A binder for this site on the M protein of Helicobacter pylori faces a mixed chemical problem. The surface combines helix, strand and loop, and it sets greasy side chains among acids, bases and exposed backbone groups. Covering the nonpolar parts means also accommodating their polar neighbours.

The target sequence is: MLENDKQVLNNEKIELSNDITKLTAEKDDLLKTKENLTKEKENLNTDLSNAKNEASQTSQKLKDLQQKHAPYDKLEKLYAVFLEVKECLIFGFVKDTHNAMDLIGYVLSDSKYYVEEFYRKTQQELMNKNSDKGEKLVALFDLLFECIKDKKFKRLETLSSYNSACITLYPEQSSTGNIQRVVLRGYSYNDKIMPSIVDMGG

The starting binder, a 117-residue nanobody, is: QVQLQESGGGLVQAGGSLRLSCAASGSIDDDSLMGWYRQAPGKQRELVAVIWEGMTNYADSVKGRFTISRDNAKNTVYLQMDSLRPEDTAVYYCNANPLTTKGEEYWGQGTQVTVSS

Co-folded model of the target and the binder:
Amino acid sequence: MLENDKQVLNNEKIELSNDITKLTAEKDDLLKTKENLTKEKENLNTDLSNAKNEASQTSQKLKDLQQKHAPYDKLEKLYAVFLEVKECLIFGFVKDTHNAMDLIGYVLSDSKYYVEEFYRKTQQELMNKNSDKGEKLVALFDLLFECIKDKKFKRLETLSSYNSACITLYPEQSSTGNIQRVVLRGYSYNDKIMPSIVDMGG
Amino acid sequence: QVQLQESGGGLVQAGGSLRLSCAASGSIDDDSLMGWYRQAPGKQRELVAVIWEGMTNYADSVKGRFTISRDNAKNTVYLQMDSLRPEDTAVYYCNANPLTTKGEEYWGQGTQVTVSS
Repeated sequence: MLENDKQVLNNEKIELSNDITKLTAEKDDLLKTKENLTKEKENLNTDLSNAKNEASQTSQKLKDLQQKHAPYDKLEKLYAVFLEVKECLIFGFVKDTHNAMDLIGYVLSDSKYYVEEFYRKTQQELMNKNSDKGEKLVALFDLLFECIKDKKFKRLETLSSYNSACITLYPEQSSTGNIQRVVLRGYSYNDKIMPSIVDMGG
Repeated sequence: QVQLQESGGGLVQAGGSLRLSCAASGSIDDDSLMGWYRQAPGKQRELVAVIWEGMTNYADSVKGRFTISRDNAKNTVYLQMDSLRPEDTAVYYCNANPLTTKGEEYWGQGTQVTVSS
């Protein structure tokens, strides 16, 4: 009886010893796998951080280039709009204008005179109900005005109600009440204004 | 200071004519916006005509019948009213706007125009 009990206990001890050896080998394999995955995670985190920094630097360079290029974008748009409406313009310099800088140069040669003349041509063409050239001349005027650095020029504020600094888009429109749309923002030169042209509706 | 004095109003038969004058006292530039407004009893003041640097603007109700003009030497603006209708009965006001950043605008005291049928 005691000899059989020792033999069963010895067999159980051997089996448990084998199980411990197997589980130890499995533990060591899992620790090695964990270590490898930890290193791979650290490498991927480093790669991600580097990629994020490169993306951030590229985004900042793009913003810096966009700011540096913004004046040229305006010049290209200015000249493109000019080409669409140049047949409406009867200035002597139109035939000698081959780029935006030519146009700006002529306007700046006598900015008080030419800004007024552009305003008048725009107003005149806006009254032409059979043409969209007036609206394009507004776009040209707005772009040209942004190029003028003479602080004597100031743009009028946008208004919601008709007042003494406005004229109507069409002669038949009411000069009282709410403005439906400001068609051309007016400006001042020193203390003198060129009024805003407004659409009163109806 | 600019003061505006209207004259030439009165009673007229339908189909008749009147000429309103607005004399400006004081300094007012040739490039000022000047015009005529009218107010009938119980109605809001409405644009009749304006003149600015050779450009004129007329209310639809008066277009073809009324003519605004300006004599810069006399500092005077006129409204020639032809083919008058009873609907033209109103007080007519002269207006001057120097077009300055101060936002100054001047009004006359008004002149009565009455068109009888």

Residues are numbered sequentially along each chain, without an antibody numbering scheme. Every structure and binding outcome here is a computational prediction, with nothing measured. Each design is compared with the working design, the best one so far.

Problem: Does W52F, in the binder's CDR2, improve predicted binding to the target?

Solution: No, it makes predicted binding worse. W52 lies against target residues Y119, M194 and P195. Phenylalanine keeps the last two but loses Y119, suggesting that the larger tryptophan ring is needed to span this patch. New packing between binder D31 and target K192 does not make up the difference.

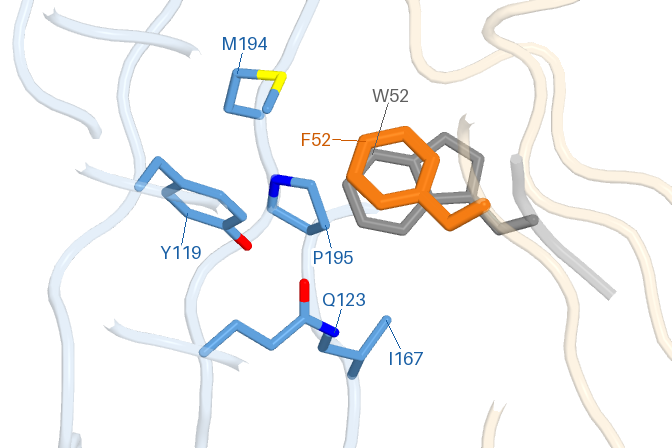
W52F beside target Y119, M194 and P195, with the old side chain gray, the new one orange and target residues blue. The close-ups each come from a single predicted structure, whose polar contacts are dashed; the description keeps to bonds found in a majority of the models.

Problem: Does the A59H variant, altered in CDR2, outperform the working design at binding?

Solution: Yes, it is predicted to outperform it. Alanine only grazes target P171, and histidine makes no consistent contact in this model, so the contacts do not explain the gain. A59H enters the working design.

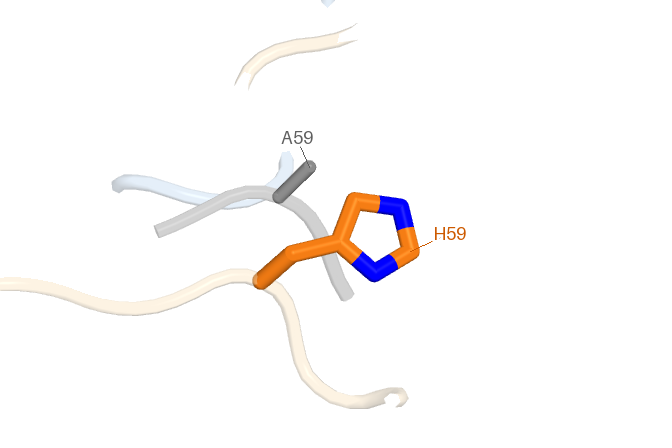
A59H, with no target residue near enough to draw.

Problem: With H59 in place, does the W52F variant show enhanced affinity over the working design?

Solution: No, predicted affinity is diminished. The smaller ring again keeps target M194 and P195 while giving up Y119. Binder M55 gains packing against target Q123, but that is apparently no substitute.

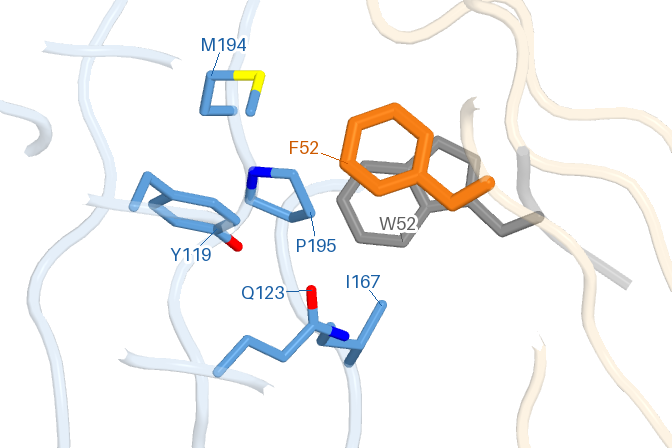
W52F among target Y119, Q123, M194 and P195.

Problem: Does E53D+T101D, spanning CDR2 and CDR3, improve binding?

Solution: No, it makes predicted binding far worse, and the binder cannot be placed with confidence. In the working design, E53 forms a salt bridge with target R120 while lying near the like-charged E116. T101 rests against target D191, and their backbones share a hydrogen bond. Aspartate shortens the reach at 53 and could put an acid beside an acid at 101, but either mutation may be responsible.

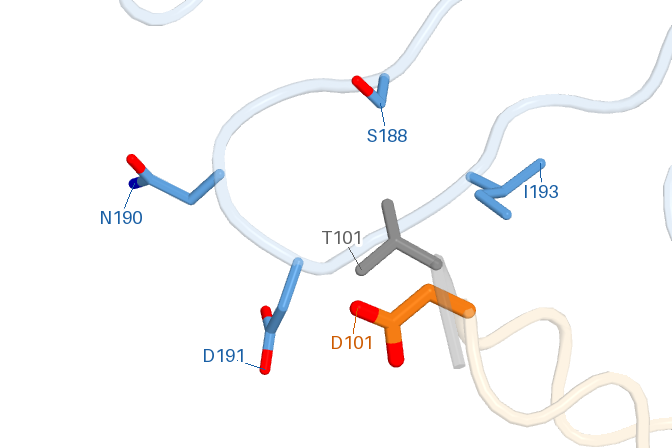
T101D near target S188, N190, D191 and I193.

Problem: Does the W52I variant outperform the working design?

Solution: No, it is predicted to underperform. Isoleucine holds none of tryptophan's contacts with target Y119, M194 and P195, and binder N57 also loses its packing on target P171. Being hydrophobic seems insufficient here without a broad ring.

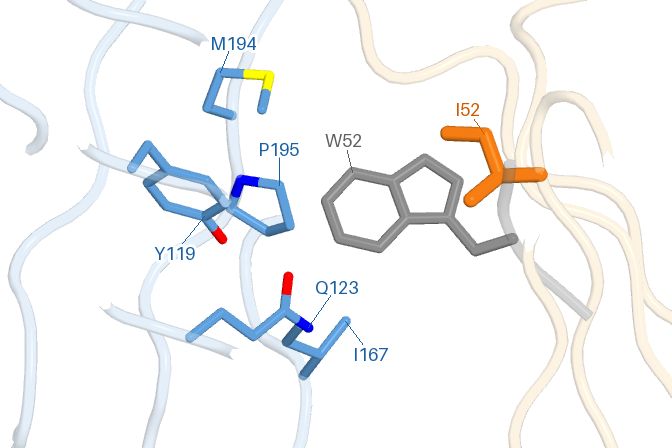
W52I facing target Y119, M194 and P195.

Problem: Does the E53D+N97L variant show enhanced affinity over the working design?

Solution: No, predicted affinity is greatly diminished, and no reliable pose emerges. Besides shortening the acid that pairs with target R120, this design removes the CDR3 amide that hydrogen-bonds to the backbone of target S164. A leucine side chain cannot make that bond. E53D has now appeared in two large losses, but always with a partner, so its own effect is unknown.

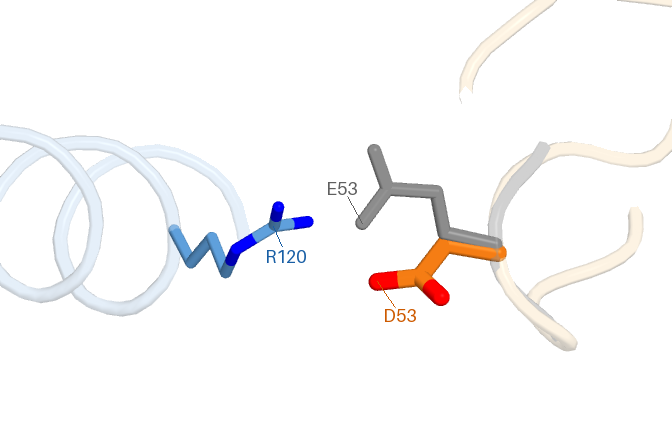
E53D near target R120, with the variant overlaid on the earlier design's pose.

Problem: Does W52V+T100H improve binding to the target?

Solution: No, it makes predicted binding far worse and leaves the pose uncertain. Valine is smaller still than the other replacements for W52, so it probably cannot cover target Y119, M194 and P195. In CDR3, T100 only brushes target D191, K192 and I193, and a bulkier histidine might add to the damage.

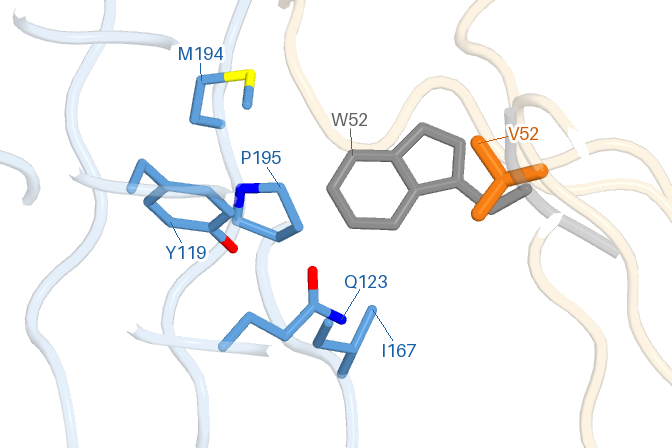
W52V near target Y119, M194 and P195, superimposed on the earlier design's pose.

Problem: Does the D31P+T101Q variant outperform the working design?

Solution: No, it is predicted to underperform badly, with no dependable placement on the target. Proline removes the CDR1 charge that pairs with target K192 and restricts the backbone. Glutamine replaces the compact threonine against target D191 with a long, flexible side chain. Either loop could be disturbed.

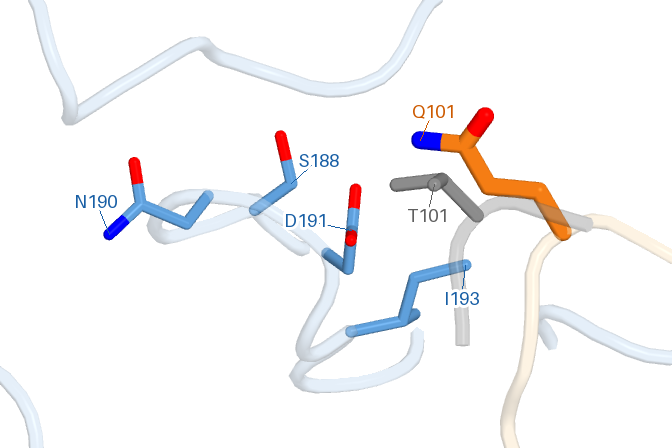
T101Q beside target N190, D191 and I193.

Problem: Does the N97H+L99I variant, changed twice in CDR3, show enhanced affinity?

Solution: No, predicted affinity falls steeply, and the model settles on no trustworthy pose. N97 normally bonds to the backbone of target S164. L99 pairs its backbone with target I193 and nestles against I193 and P195. Histidine alters the hydrogen-bonding geometry, while isoleucine branches closer to the backbone than leucine does. Both could upset a close fit, though their effects cannot be separated.

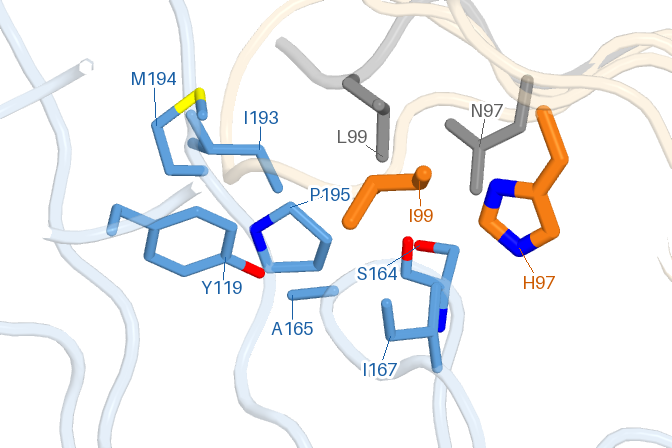
N97H+L99I near target S164, I193 and P195, overlaid on the earlier design's pose.

Problem: Does G103L, in CDR3, improve binding to the target?

Solution: Yes, it improves predicted binding. Glycine offers only a backbone hydrogen bond to target S164. Leucine keeps that bond and adds packing against target A165, so the gain probably comes from covering a small nonpolar surface that glycine cannot reach. G103L joins A59H in the working design.

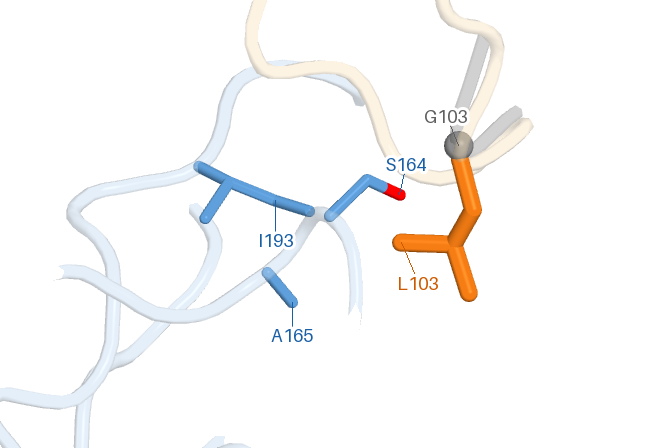
G103L beside target S164, A165 and I193.

Problem: Does the P98L+T101I variant outperform the working design?

Solution: Yes, it is predicted to do better, and both CDR3 mutations are kept. I101 preserves threonine's backbone bond and packing with target D191, perhaps because the two share a branched shape. L98 lacks proline's backbone bond to target K192 in this model. Elsewhere, binder E105 gains a hydrogen bond to target S164, L103 trades its bond to S164 for packing, and framework D60 gains a backbone bond to target E172. The interface seems to resettle, and neither mutation can be credited alone.

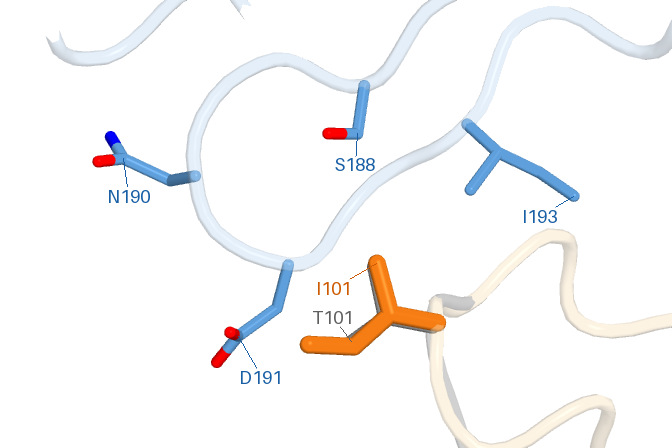
T101I next to target S188, N190, D191 and I193.

Problem: Does the E53S+G54E variant, altered in CDR2, show enhanced affinity over the working design?

Solution: Yes, predicted affinity is enhanced, and both mutations carry forward. Serine gives up the salt bridge to target R120, which it scarcely touches, but also removes an acid from beside target E116. Position 54 has no stable contact before or after. Relief of repulsion is possible, yet binder D31 now approaches E116 and loses its bridge to target K192, so the contacts give no clear explanation. The E53 salt bridge is evidently dispensable in this setting.

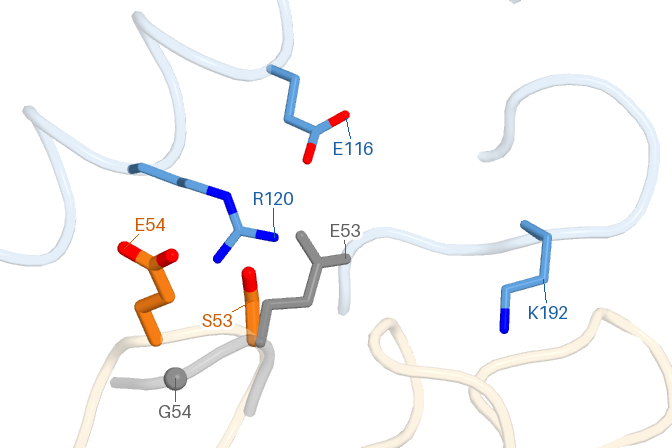
E53S+G54E with target E116, R120 and K192.

Problem: Does S32P+W52F improve binding to the target?

Solution: No, it makes predicted binding far worse. W52 by now also covers target R120, and phenylalanine loses both that contact and Y119. In CDR1, proline loses serine's faint contact with target K192. Binder D31 and S53 find polar interactions with R120, but L103 and E105 lose their packing and hydrogen bond, respectively, with target S164. The drop exceeds those for W52F alone, hinting at a cost from proline, although the background has also changed.

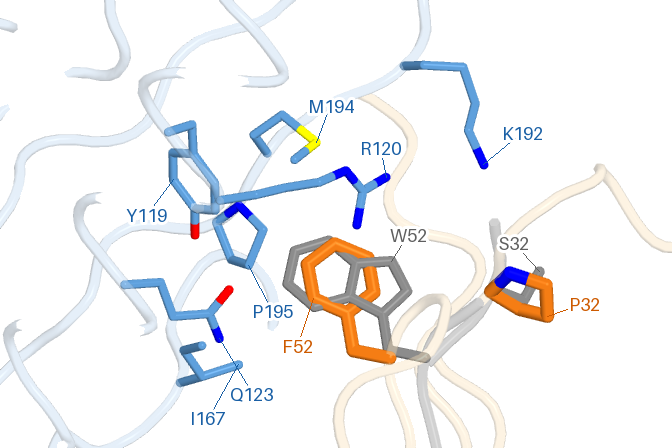
S32P+W52F near target Y119, R120, K192, M194 and P195.

Problem: Does the L98I variant outperform the working design?

Solution: No, it is predicted to underperform by a wide margin. In the current working design, L98 does make a backbone hydrogen bond to target K192, and isoleucine loses it. Binder L103 and E105 also stop packing on target S164, and D60 loses its bond to target E172, despite new salt bridges from D31 to target R120 and K192. Branching next to the backbone may reshape CDR3 in a way that proline and leucine do not.

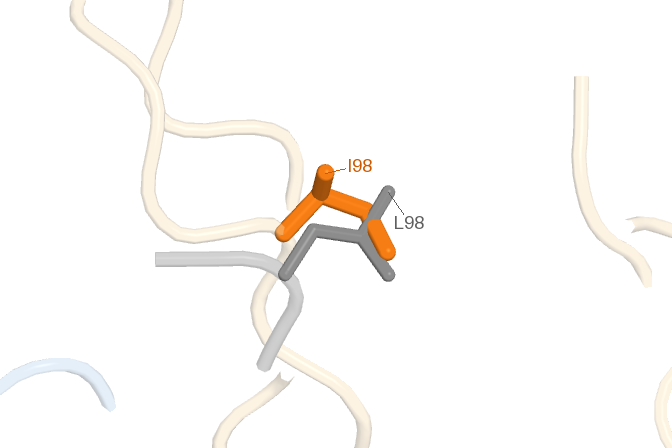
L98I, with no target residue close enough to be shown.

Problem: Does the W52F+T56I variant show enhanced affinity over the working design?

Solution: No, predicted affinity is diminished. F52 retains target M194 and P195 but loses Y119 and R120, while binder M55 picks up target Q123. Position 56, also in CDR2, has no lasting contact as either residue, which makes the smaller ring the likelier cause.

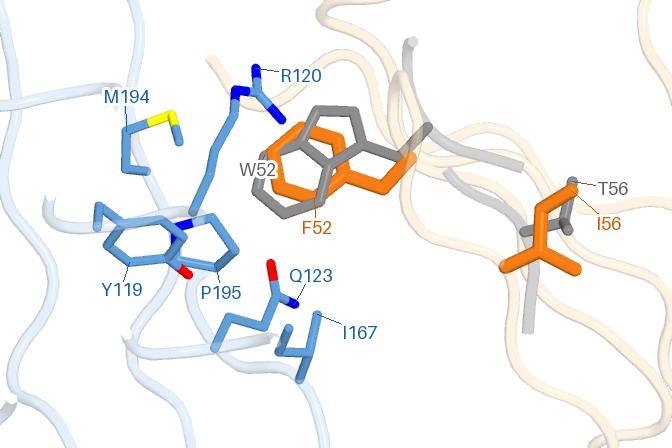
W52F+T56I with target Y119, R120, M194 and P195.

Problem: Does T56I alone improve binding to the target?

Solution: No, it is predicted to be roughly neutral and is not kept. Neither side chain consistently engages the target, so the added hydrophobicity seems to have nothing to cover. This supports assigning the previous loss to W52F.

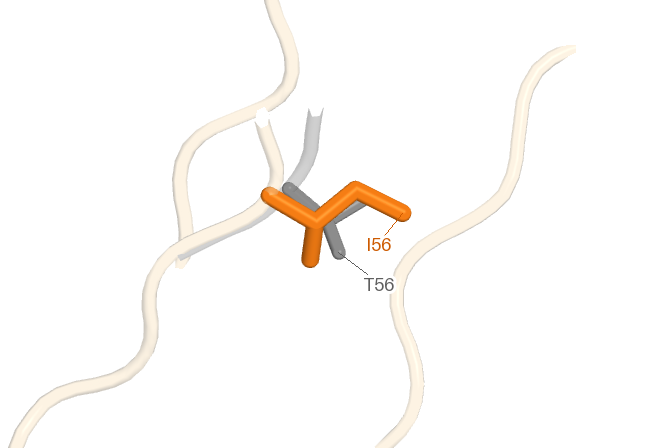
T56I, with no target residue within drawing range.

The best design overall carries E53S+G54E+A59H+P98L+T101I+G103L. It is predicted to bind far better than the starting nanobody, and its interface is modelled with confidence.

Its sequence is: QVQLQESGGGLVQAGGSLRLSCAASGSIDDDSLMGWYRQAPGKQRELVAVIWSEMTNYHDSVKGRFTISRDNAKNTVYLQMDSLRPEDTAVYYCNANLLTIKLEEYWGQGTQVTVSS

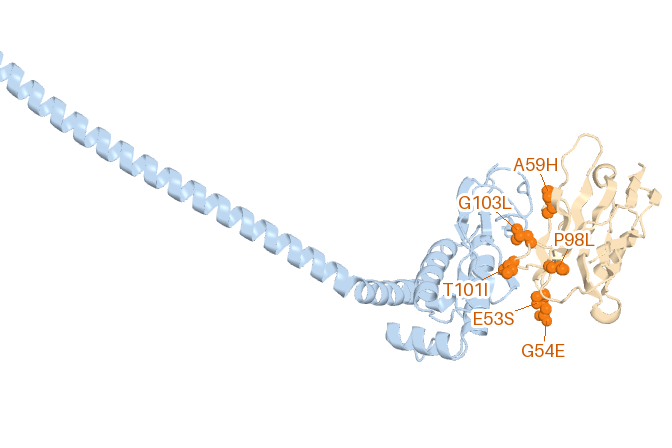
The whole final complex, with the target pale blue, the binder pale orange and side chains that differ from the start as orange spheres.

The predictions favor a broad aromatic side chain at binder position 52, where tryptophan spans target Y119, R120, M194 and P195. They also favor a CDR3 that bonds along the target's backbone, with L98 to K192, L99 to I193, I101 to D191 and the N97 amide to S164. Nonpolar side chains complete that fit, L99 against target I193 and P195 and L103 against S164 and A165, while E105 hydrogen-bonds to S164. Binder L47, N57, H59 and D60 meet the target loop at P171 and E172, and D29 pairs with target K192.

The clearest changes to avoid are a smaller residue at 52 and isoleucine at 98. Replacing N97 or L99, putting proline in CDR1, and using aspartate at 53 or aspartate or glutamine at 101 all deserve caution, though they lose only as members of pairs. Extra salt bridges do not guarantee better predicted binding, and this target appears to reward broad packing and well-placed backbone hydrogen bonds more reliably.